Engineer: The target is a fungal glutathione peroxidase, possibly just one domain of it: MAAKQAAEKFISEHAIAIFSKSYCPYCARAKGVISSLKIDQSKVGVLELDENQDGSSIQGYLGEKTGQRTVPNIFISGKHLGGCDDLLKAQSSGELEKLVASL

The starting binder is a nanobody: QVQLQESGGGLVQPGGSLRLSCAASGFEVSVEIESWVRQAPGEGREWVSYILDQIGLIYYARSVKGRFTIARDNVKNTLYLLMDSLKSDDTAVYYCARLGLRPSEGKPVDHWGQGTQVTVSS

The predicted pose of the binder on its target:
Amino acid sequence: MAAKQAAEKFISEHAIAIFSKSYCPYCARAKGVISSLKIDQSKVGVLELDENQDGSSIQGYLGEKTGQRTVPNIFISGKHLGGCDDLLKAQSSGELEKLVASL
Amino acid sequence: QVQLQESGGGLVQPGGSLRLSCAASGFEVSVEIESWVRQAPGEGREWVSYILDQIGLIYYARSVKGRFTIARDNVKNTLYLLMDSLKSDDTAVYYCARLGLRPSEGKPVDHWGQGTQVTVSS
């Protein structure tokens, strides 16, 4: 319950929500892509699972919710985008620009 | 196809310095992240430092910050790790790794070196 509530609150509070681990190079890569976007960066949330007491439980919940247990785990406007590979694919195709156009 | 070869390891006293080198040879298709990873005896692997080339981001593990410096020589296609103020806790095999992603396939592409031993002992 606590993990579900924490995850859902974080997803709802941020236009872009990134579940991350602070040491993960793929998480760093994803953060770089998001930081390059022409959007209000205050709307971007990063939750470092390795620095959160409930991190493993949140990651487990996200696995049940989305089918993805890996990090980074990215949500845009409350909807699951995916991991680093999904973000890069969306960027290269132009879909990422469309997803963030109203932000 | 890419081969990574580490060198520069050895035995050093506490407080000493070493410079590790990672020479890359062969054909490279895509590299996003250049990194150093270490593994102490009986322990898992730990990210020591990496460079995220496209945005110039440099990461250091908390345990090495302020003591280690990562650097790249693009002419020699060589990644360095300058290690100062070495401690016994730094004893490990150090690997360089080049990491990428294949967007169309969604899979990571990792190239790892063979490792070089660093031993810090009085």

Where do they meet?

Analyst: At the target's Ser22–Cys24 loop and nearby helices, which carry Pro25, Tyr26, Ala28, Arg29, Gly32, Leu88 and Ser92. The binder's CDR2 lies along the stretch from Tyr23 to Gly32, while CDR3 gathers around Tyr26. Numbering is sequential along each chain. Every structure and binding effect here is computed, not measured.

Engineer: Consider phenylalanine in place of Leu99 in CDR3. Does it raise, lower, or preserve binding?

Analyst: It lowers predicted binding. Leucine rests against the target's Pro25 and Tyr26, whereas the mutant has no reliable bound arrangement. The larger ring may not fit.

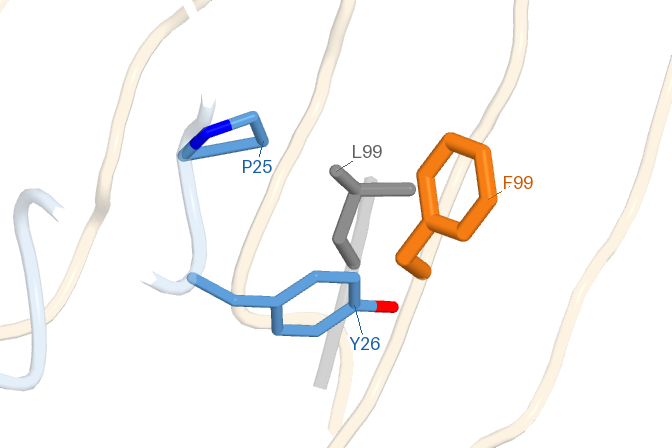
Phenylalanine (orange, new) replaces Leu99 (gray, old) beside target Pro25 and Tyr26 (blue). These views use one predicted model apiece and draw its polar contacts as dashes; only those that persist from model to model count as bonds in the text.

Engineer: Explain briefly how tyrosine in place of Gly100 in CDR3 changes binding.

Analyst: It leaves predicted binding about as is. Glycine only grazes the target's Tyr26, and the added ring finds no lasting partner. The starting design remains the current lead.

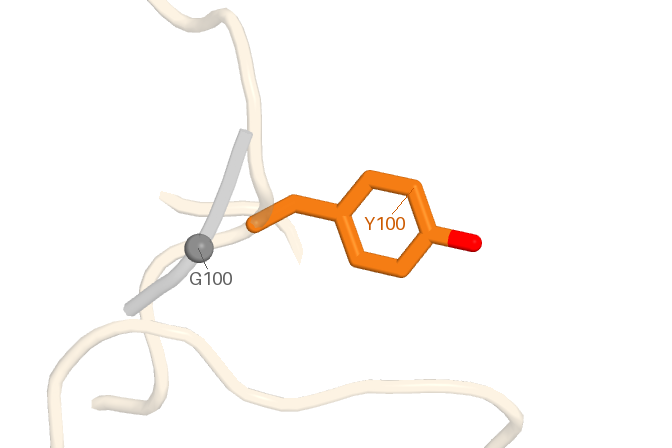
Tyrosine replaces binder Gly100.

Engineer: Should leucine in place of Tyr59 in CDR2 go into affinity maturation?

Analyst: No; it is predicted to undermine binding. Tyr59 lies against the target's Tyr23, and with leucine the complex becomes uncertain. Contact between the two aromatic residues may matter.

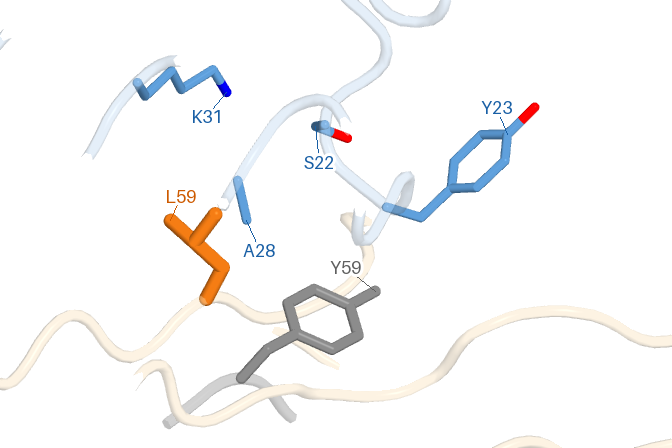
Leucine replaces Tyr59, with target Ser22, Tyr23, Ala28 and Lys31.

Engineer: Consider aspartate in place of Leu52 in CDR2. What happens to binding?

Analyst: Predicted binding rises sharply. Leucine leans on the target's Ala28 and Arg29, while aspartate forms a salt bridge with that arginine, probably a better match for its positive charge. Binder Ile55 also gains contact with Arg29, though binder Leu101 loses target Cys84. This design becomes the current lead.

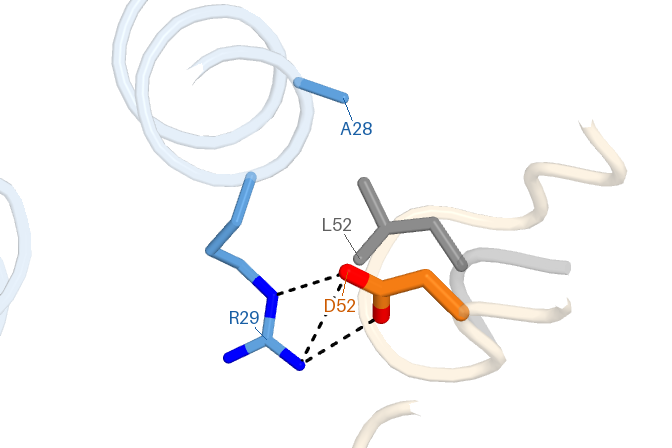
Aspartate replaces Leu52, with target Ala28 and Arg29.

Engineer: How does serine in place of Leu101 in CDR3 change binding?

Analyst: It badly erodes predicted binding. Leucine covers the target's Tyr26 and Leu88; small, polar serine merely brushes Arg29 and Leu88. New hydrogen bonds from binder Tyr50 and Gln54 apparently cannot repay the lost hydrophobic contact.

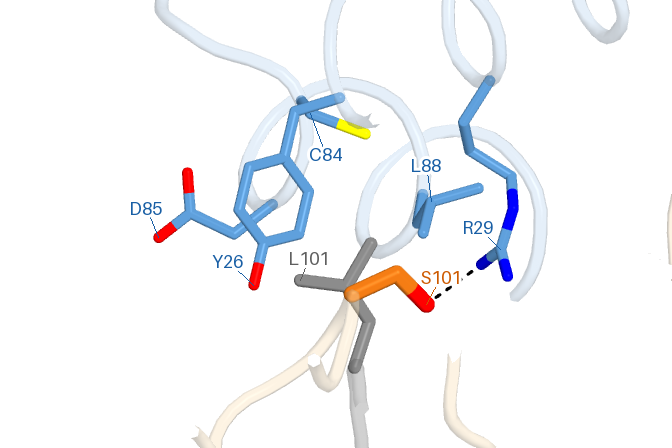
Serine replaces Leu101, with target Tyr26, Arg29 and Leu88.

Engineer: Should threonine in place of Tyr59 go forward?

Analyst: No; expected binding is much weaker, and no dependable complex emerges. Threonine is probably too short to reproduce the ring's contact with the target's Tyr23.

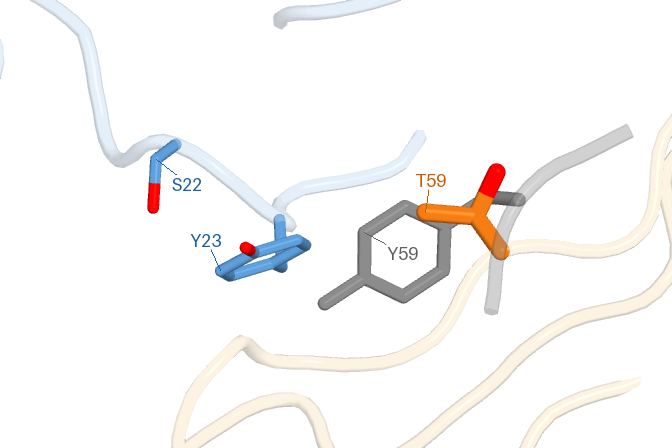
Threonine replaces Tyr59, with target Ser22 and Tyr23.

Engineer: Consider glutamate in place of Asp110 in CDR3. Does binding rise, fall, or hold?

Analyst: It rises in the prediction. Both acids hydrogen-bond to the target's Tyr26, but glutamate's extra methylene may allow better geometry. Binder Tyr50 also gains a hydrogen bond to the backbone of target Cys24. Glu110 joins Asp52 in the current lead.

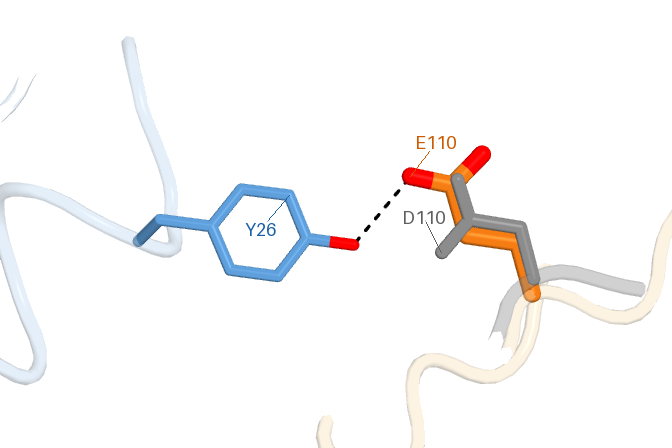
Glutamate replaces Asp110, with target Tyr26.

Engineer: Explain what leucine in place of Pro103 in CDR3 does.

Analyst: It leaves modelled binding much the same. Proline's contact with the target's Ser92 disappears. Neighbouring binder Arg102 gains a hydrogen bond to target Gln91 but approaches the like-charged Arg29, so the effects may cancel. Proline stays.

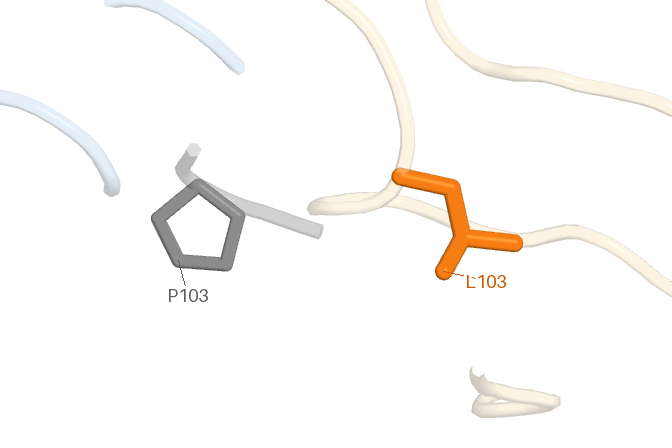
Leucine replaces Pro103, with the old binder overlaid on the new pose.

Engineer: Should phenylalanine in place of Leu99 go in, now that Asp52 and Glu110 are present?

Analyst: No; predicted binding drops steeply. Leucine's fit against the target's Pro25 and Tyr26 again gives way to an uncertain complex, consistent with limited room.

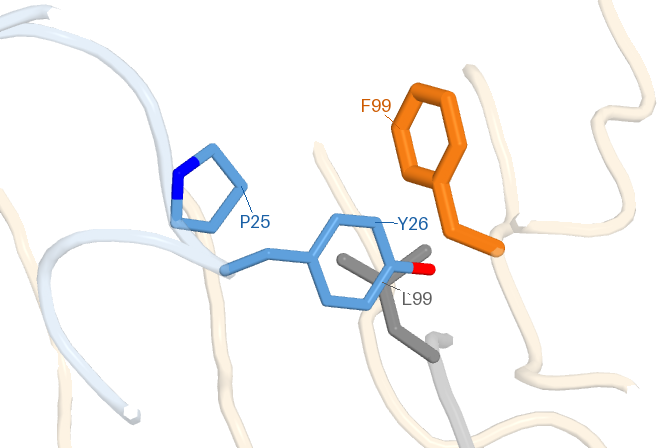
Phenylalanine replaces Leu99, with target Pro25 and Tyr26.

Engineer: Consider isoleucine in place of Leu57 in CDR2, together with tyrosine in place of Leu99. What happens?

Analyst: Computed binding falls greatly. Leu57 skims the target's Ala28 and Leu99 meets its Pro25 and Tyr26, but the double mutant cannot be placed reliably. Another ring at 99 is suspect, although this design does not separate the mutations.

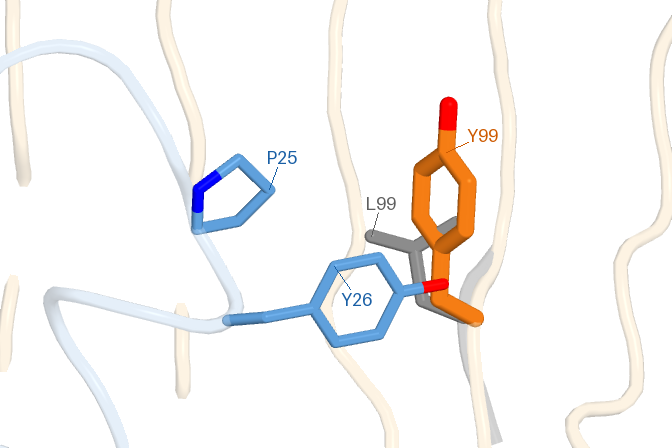
Tyrosine replaces Leu99, overlaid on the earlier pose with target Pro25 and Tyr26.

Engineer: How does leucine in place of Asp52 change binding?

Analyst: It severely erodes predicted binding. The reversal trades the salt bridge for plain contact with the target's Ala28 and Arg29. Binder Ile55 also loses target Arg29, and binder Leu99 loses target Pro25, suggesting that the charge pair helps seat both loops.

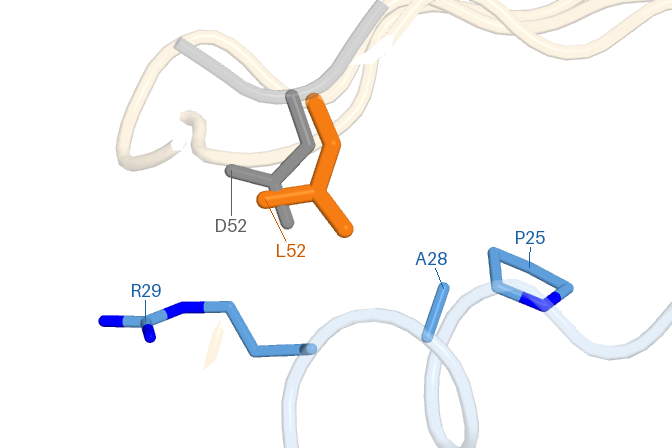
Leucine replaces Asp52, with target Pro25, Ala28 and Arg29.

Engineer: Should aspartate in place of Leu101 be included?

Analyst: No; it is expected to undermine binding heavily. Leucine now touches the target's Tyr26, Arg29 and Leu88, while aspartate hardly reaches Arg29, and binder Glu110 loses its hydrogen bond to Tyr26. Despite the nearby arginine, this spot seems to need a hydrophobic side chain.

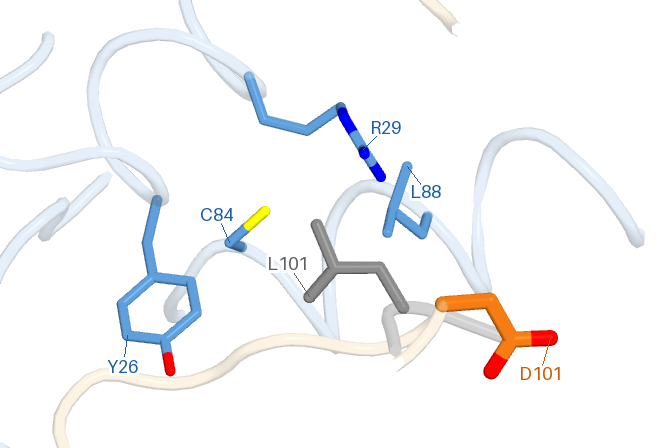
Aspartate replaces Leu101, with target Tyr26, Arg29 and Leu88.

Engineer: Consider leucine in place of Tyr50 in CDR2. Does it raise, lower, or preserve binding?

Analyst: It lowers predicted binding a great deal. Tyrosine lies on the target's Pro25 and Ala28 and hydrogen-bonds to the Cys24 backbone. Leucine has neither ring nor hydroxyl, which may be why no convincing complex appears.

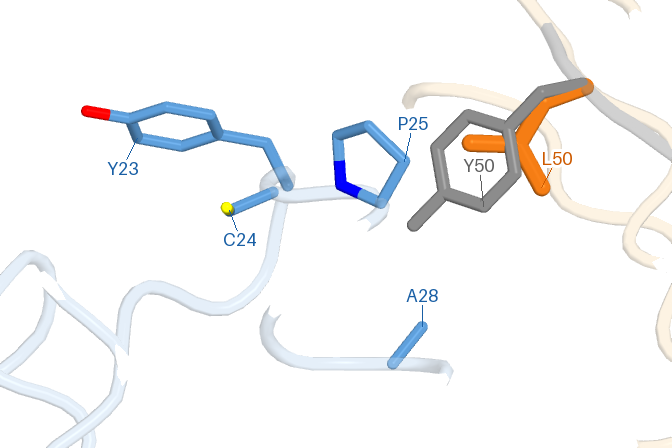
Leucine replaces Tyr50, overlaid on the earlier pose with target Tyr23, Cys24, Pro25 and Ala28.

Engineer: Explain the effect of valine in place of Leu57 plus asparagine in place of Tyr59.

Analyst: Together they sharply erode modelled binding. The original residues meet the target's Ala28 and Tyr23, respectively; the mutant has no trustworthy placement. That fits the other Tyr59 replacements, but either mutation could contribute.

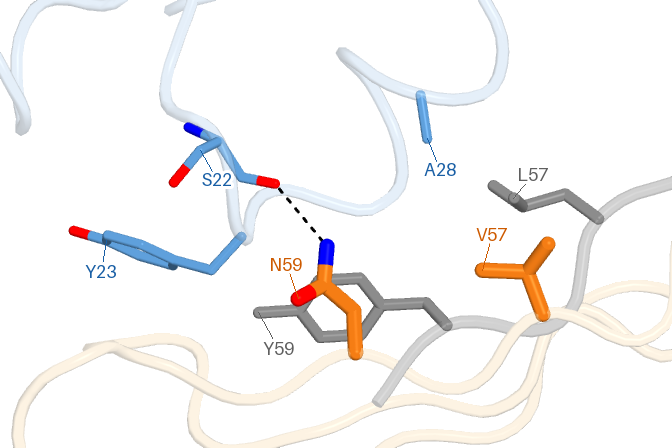
Valine and asparagine replace Leu57 and Tyr59, with target Ser22, Tyr23 and Ala28.

Engineer: Should glycine in place of Leu57 go forward?

Analyst: No; predicted binding is far weaker, with no settled complex. Leucine's faint contact with the target's Ala28 does not explain so large a loss. Glycine might make CDR2 too flexible.

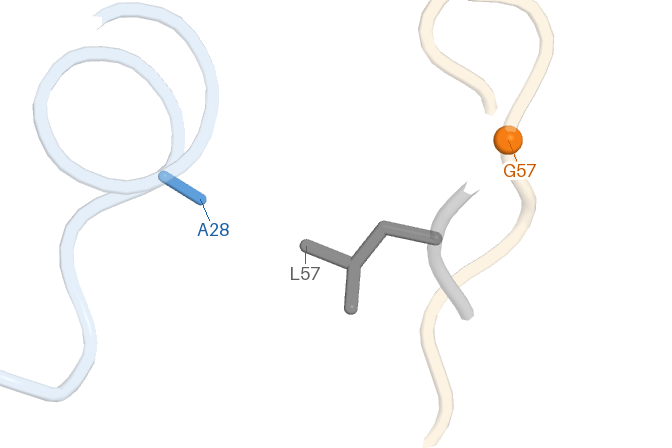
Glycine replaces Leu57, with target Ala28.

Engineer: Consider aspartate in place of Leu57. Which way does binding go?

Analyst: Far down, by prediction. Both side chains just graze the target's Ala28, and binder Glu32 even gains contact with target Arg29, so the contacts offer no explanation. Perhaps leucine supports the loop's shape in a way that neither glycine nor aspartate can.

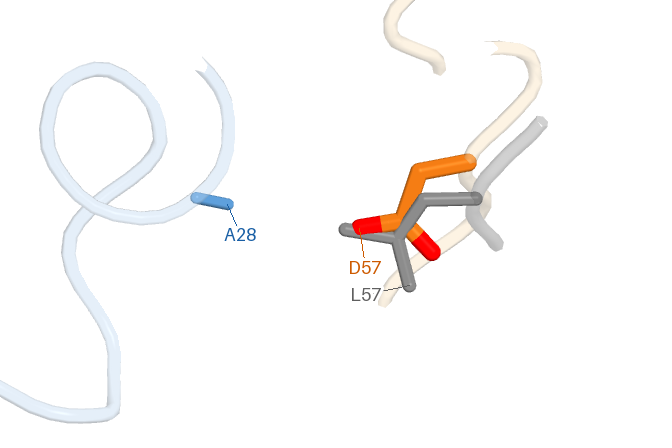
Aspartate replaces Leu57, with target Ala28.

Engineer: How do aspartate in place of Glu32 in CDR1 and glutamate in place of Gln54 in CDR2 change binding?

Analyst: They boost predicted binding. Glu32, salt-bridged to the target's Arg29 in the starting design, has no stable contact by now, whereas Asp32 lightly touches that arginine. Position 54 rests against Arg29 before and after, but gains a negative charge. Electrostatic attraction is plausible, though neither mutation can be credited alone. Both enter the current lead.

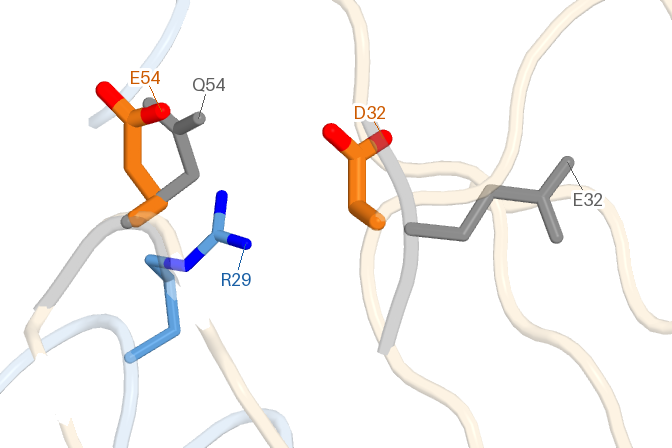
Aspartate and glutamate replace Glu32 and Gln54, with target Arg29.

Engineer: Should valine in place of Leu99 go in?

Analyst: Optional; predicted binding seems unaffected. Valine keeps the contact with the target's Tyr26 while giving up Pro25, so a smaller aliphatic residue appears tolerable. The current lead keeps leucine.

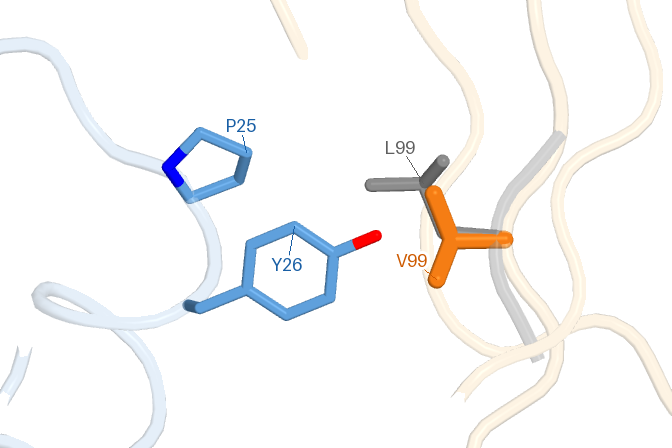
Valine replaces Leu99, with target Pro25 and Tyr26.

Engineer: Consider threonine in place of Pro103. Does binding rise, fall, or hold?

Analyst: It roughly holds in the prediction. Proline's contacts with the target's Leu88 and Ser92 vanish, but binder Arg102 hydrogen-bonds to Ser92 and binder Glu54 forms a salt bridge with target Arg29, possibly compensating. The mutation is not kept.

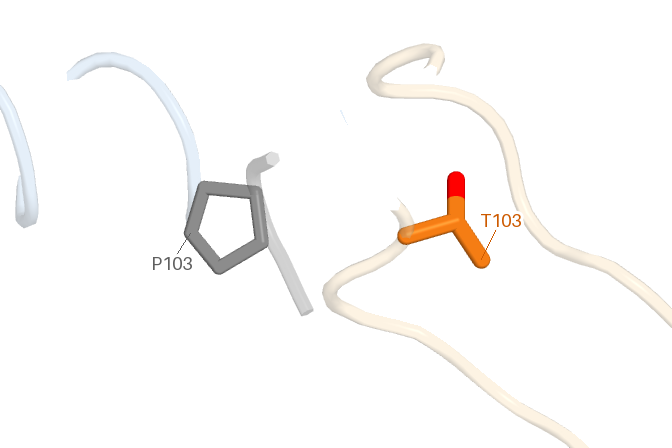
Threonine replaces Pro103, with the old binder overlaid on the new pose.

Engineer: Which design is best overall?

Analyst: The one carrying Asp32, Asp52, Glu54 and Glu110, with a confidently modelled interface and far better predicted binding than the start: QVQLQESGGGLVQPGGSLRLSCAASGFEVSVDIESWVRQAPGEGREWVSYIDDEIGLIYYARSVKGRFTIARDNVKNTLYLLMDSLKSDDTAVYYCARLGLRPSEGKPVEHWGQGTQVTVSS

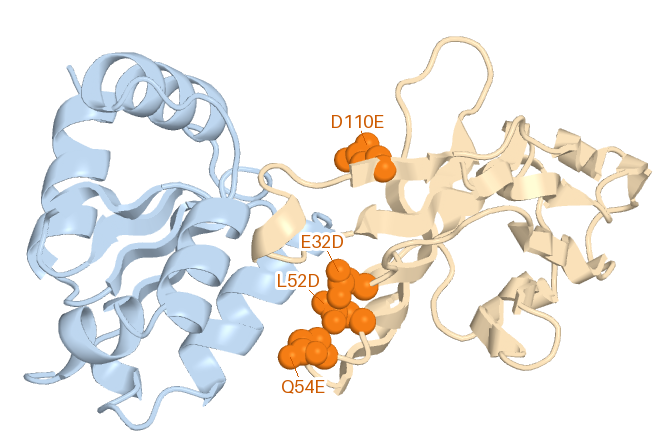
The final complex shows the target in pale blue, the binder in pale orange and the changed side chains as orange spheres.

Engineer: What does this target want from a binder?

Analyst: The predictions favor acidic side chains around the target's Arg29, above all binder Asp52, with Asp32 and Glu54 helping as a pair. Around the target's Tyr26, they favor glutamate at binder position 110 for hydrogen bonding, hydrophobic leucine at 101, and leucine or valine at 99. Along the target's Tyr23 to Ala28, they favor keeping the binder's aromatic Tyr50 and Tyr59, and also Leu57 despite its light contact.

Binder positions 100 and 103 tolerate the replacements tried, without gain. The predictions argue against aromatic rings at 99, small polar or acidic residues at 101, leucine at 52, glycine or aspartate at 57, and losing the tyrosine at 50 or 59.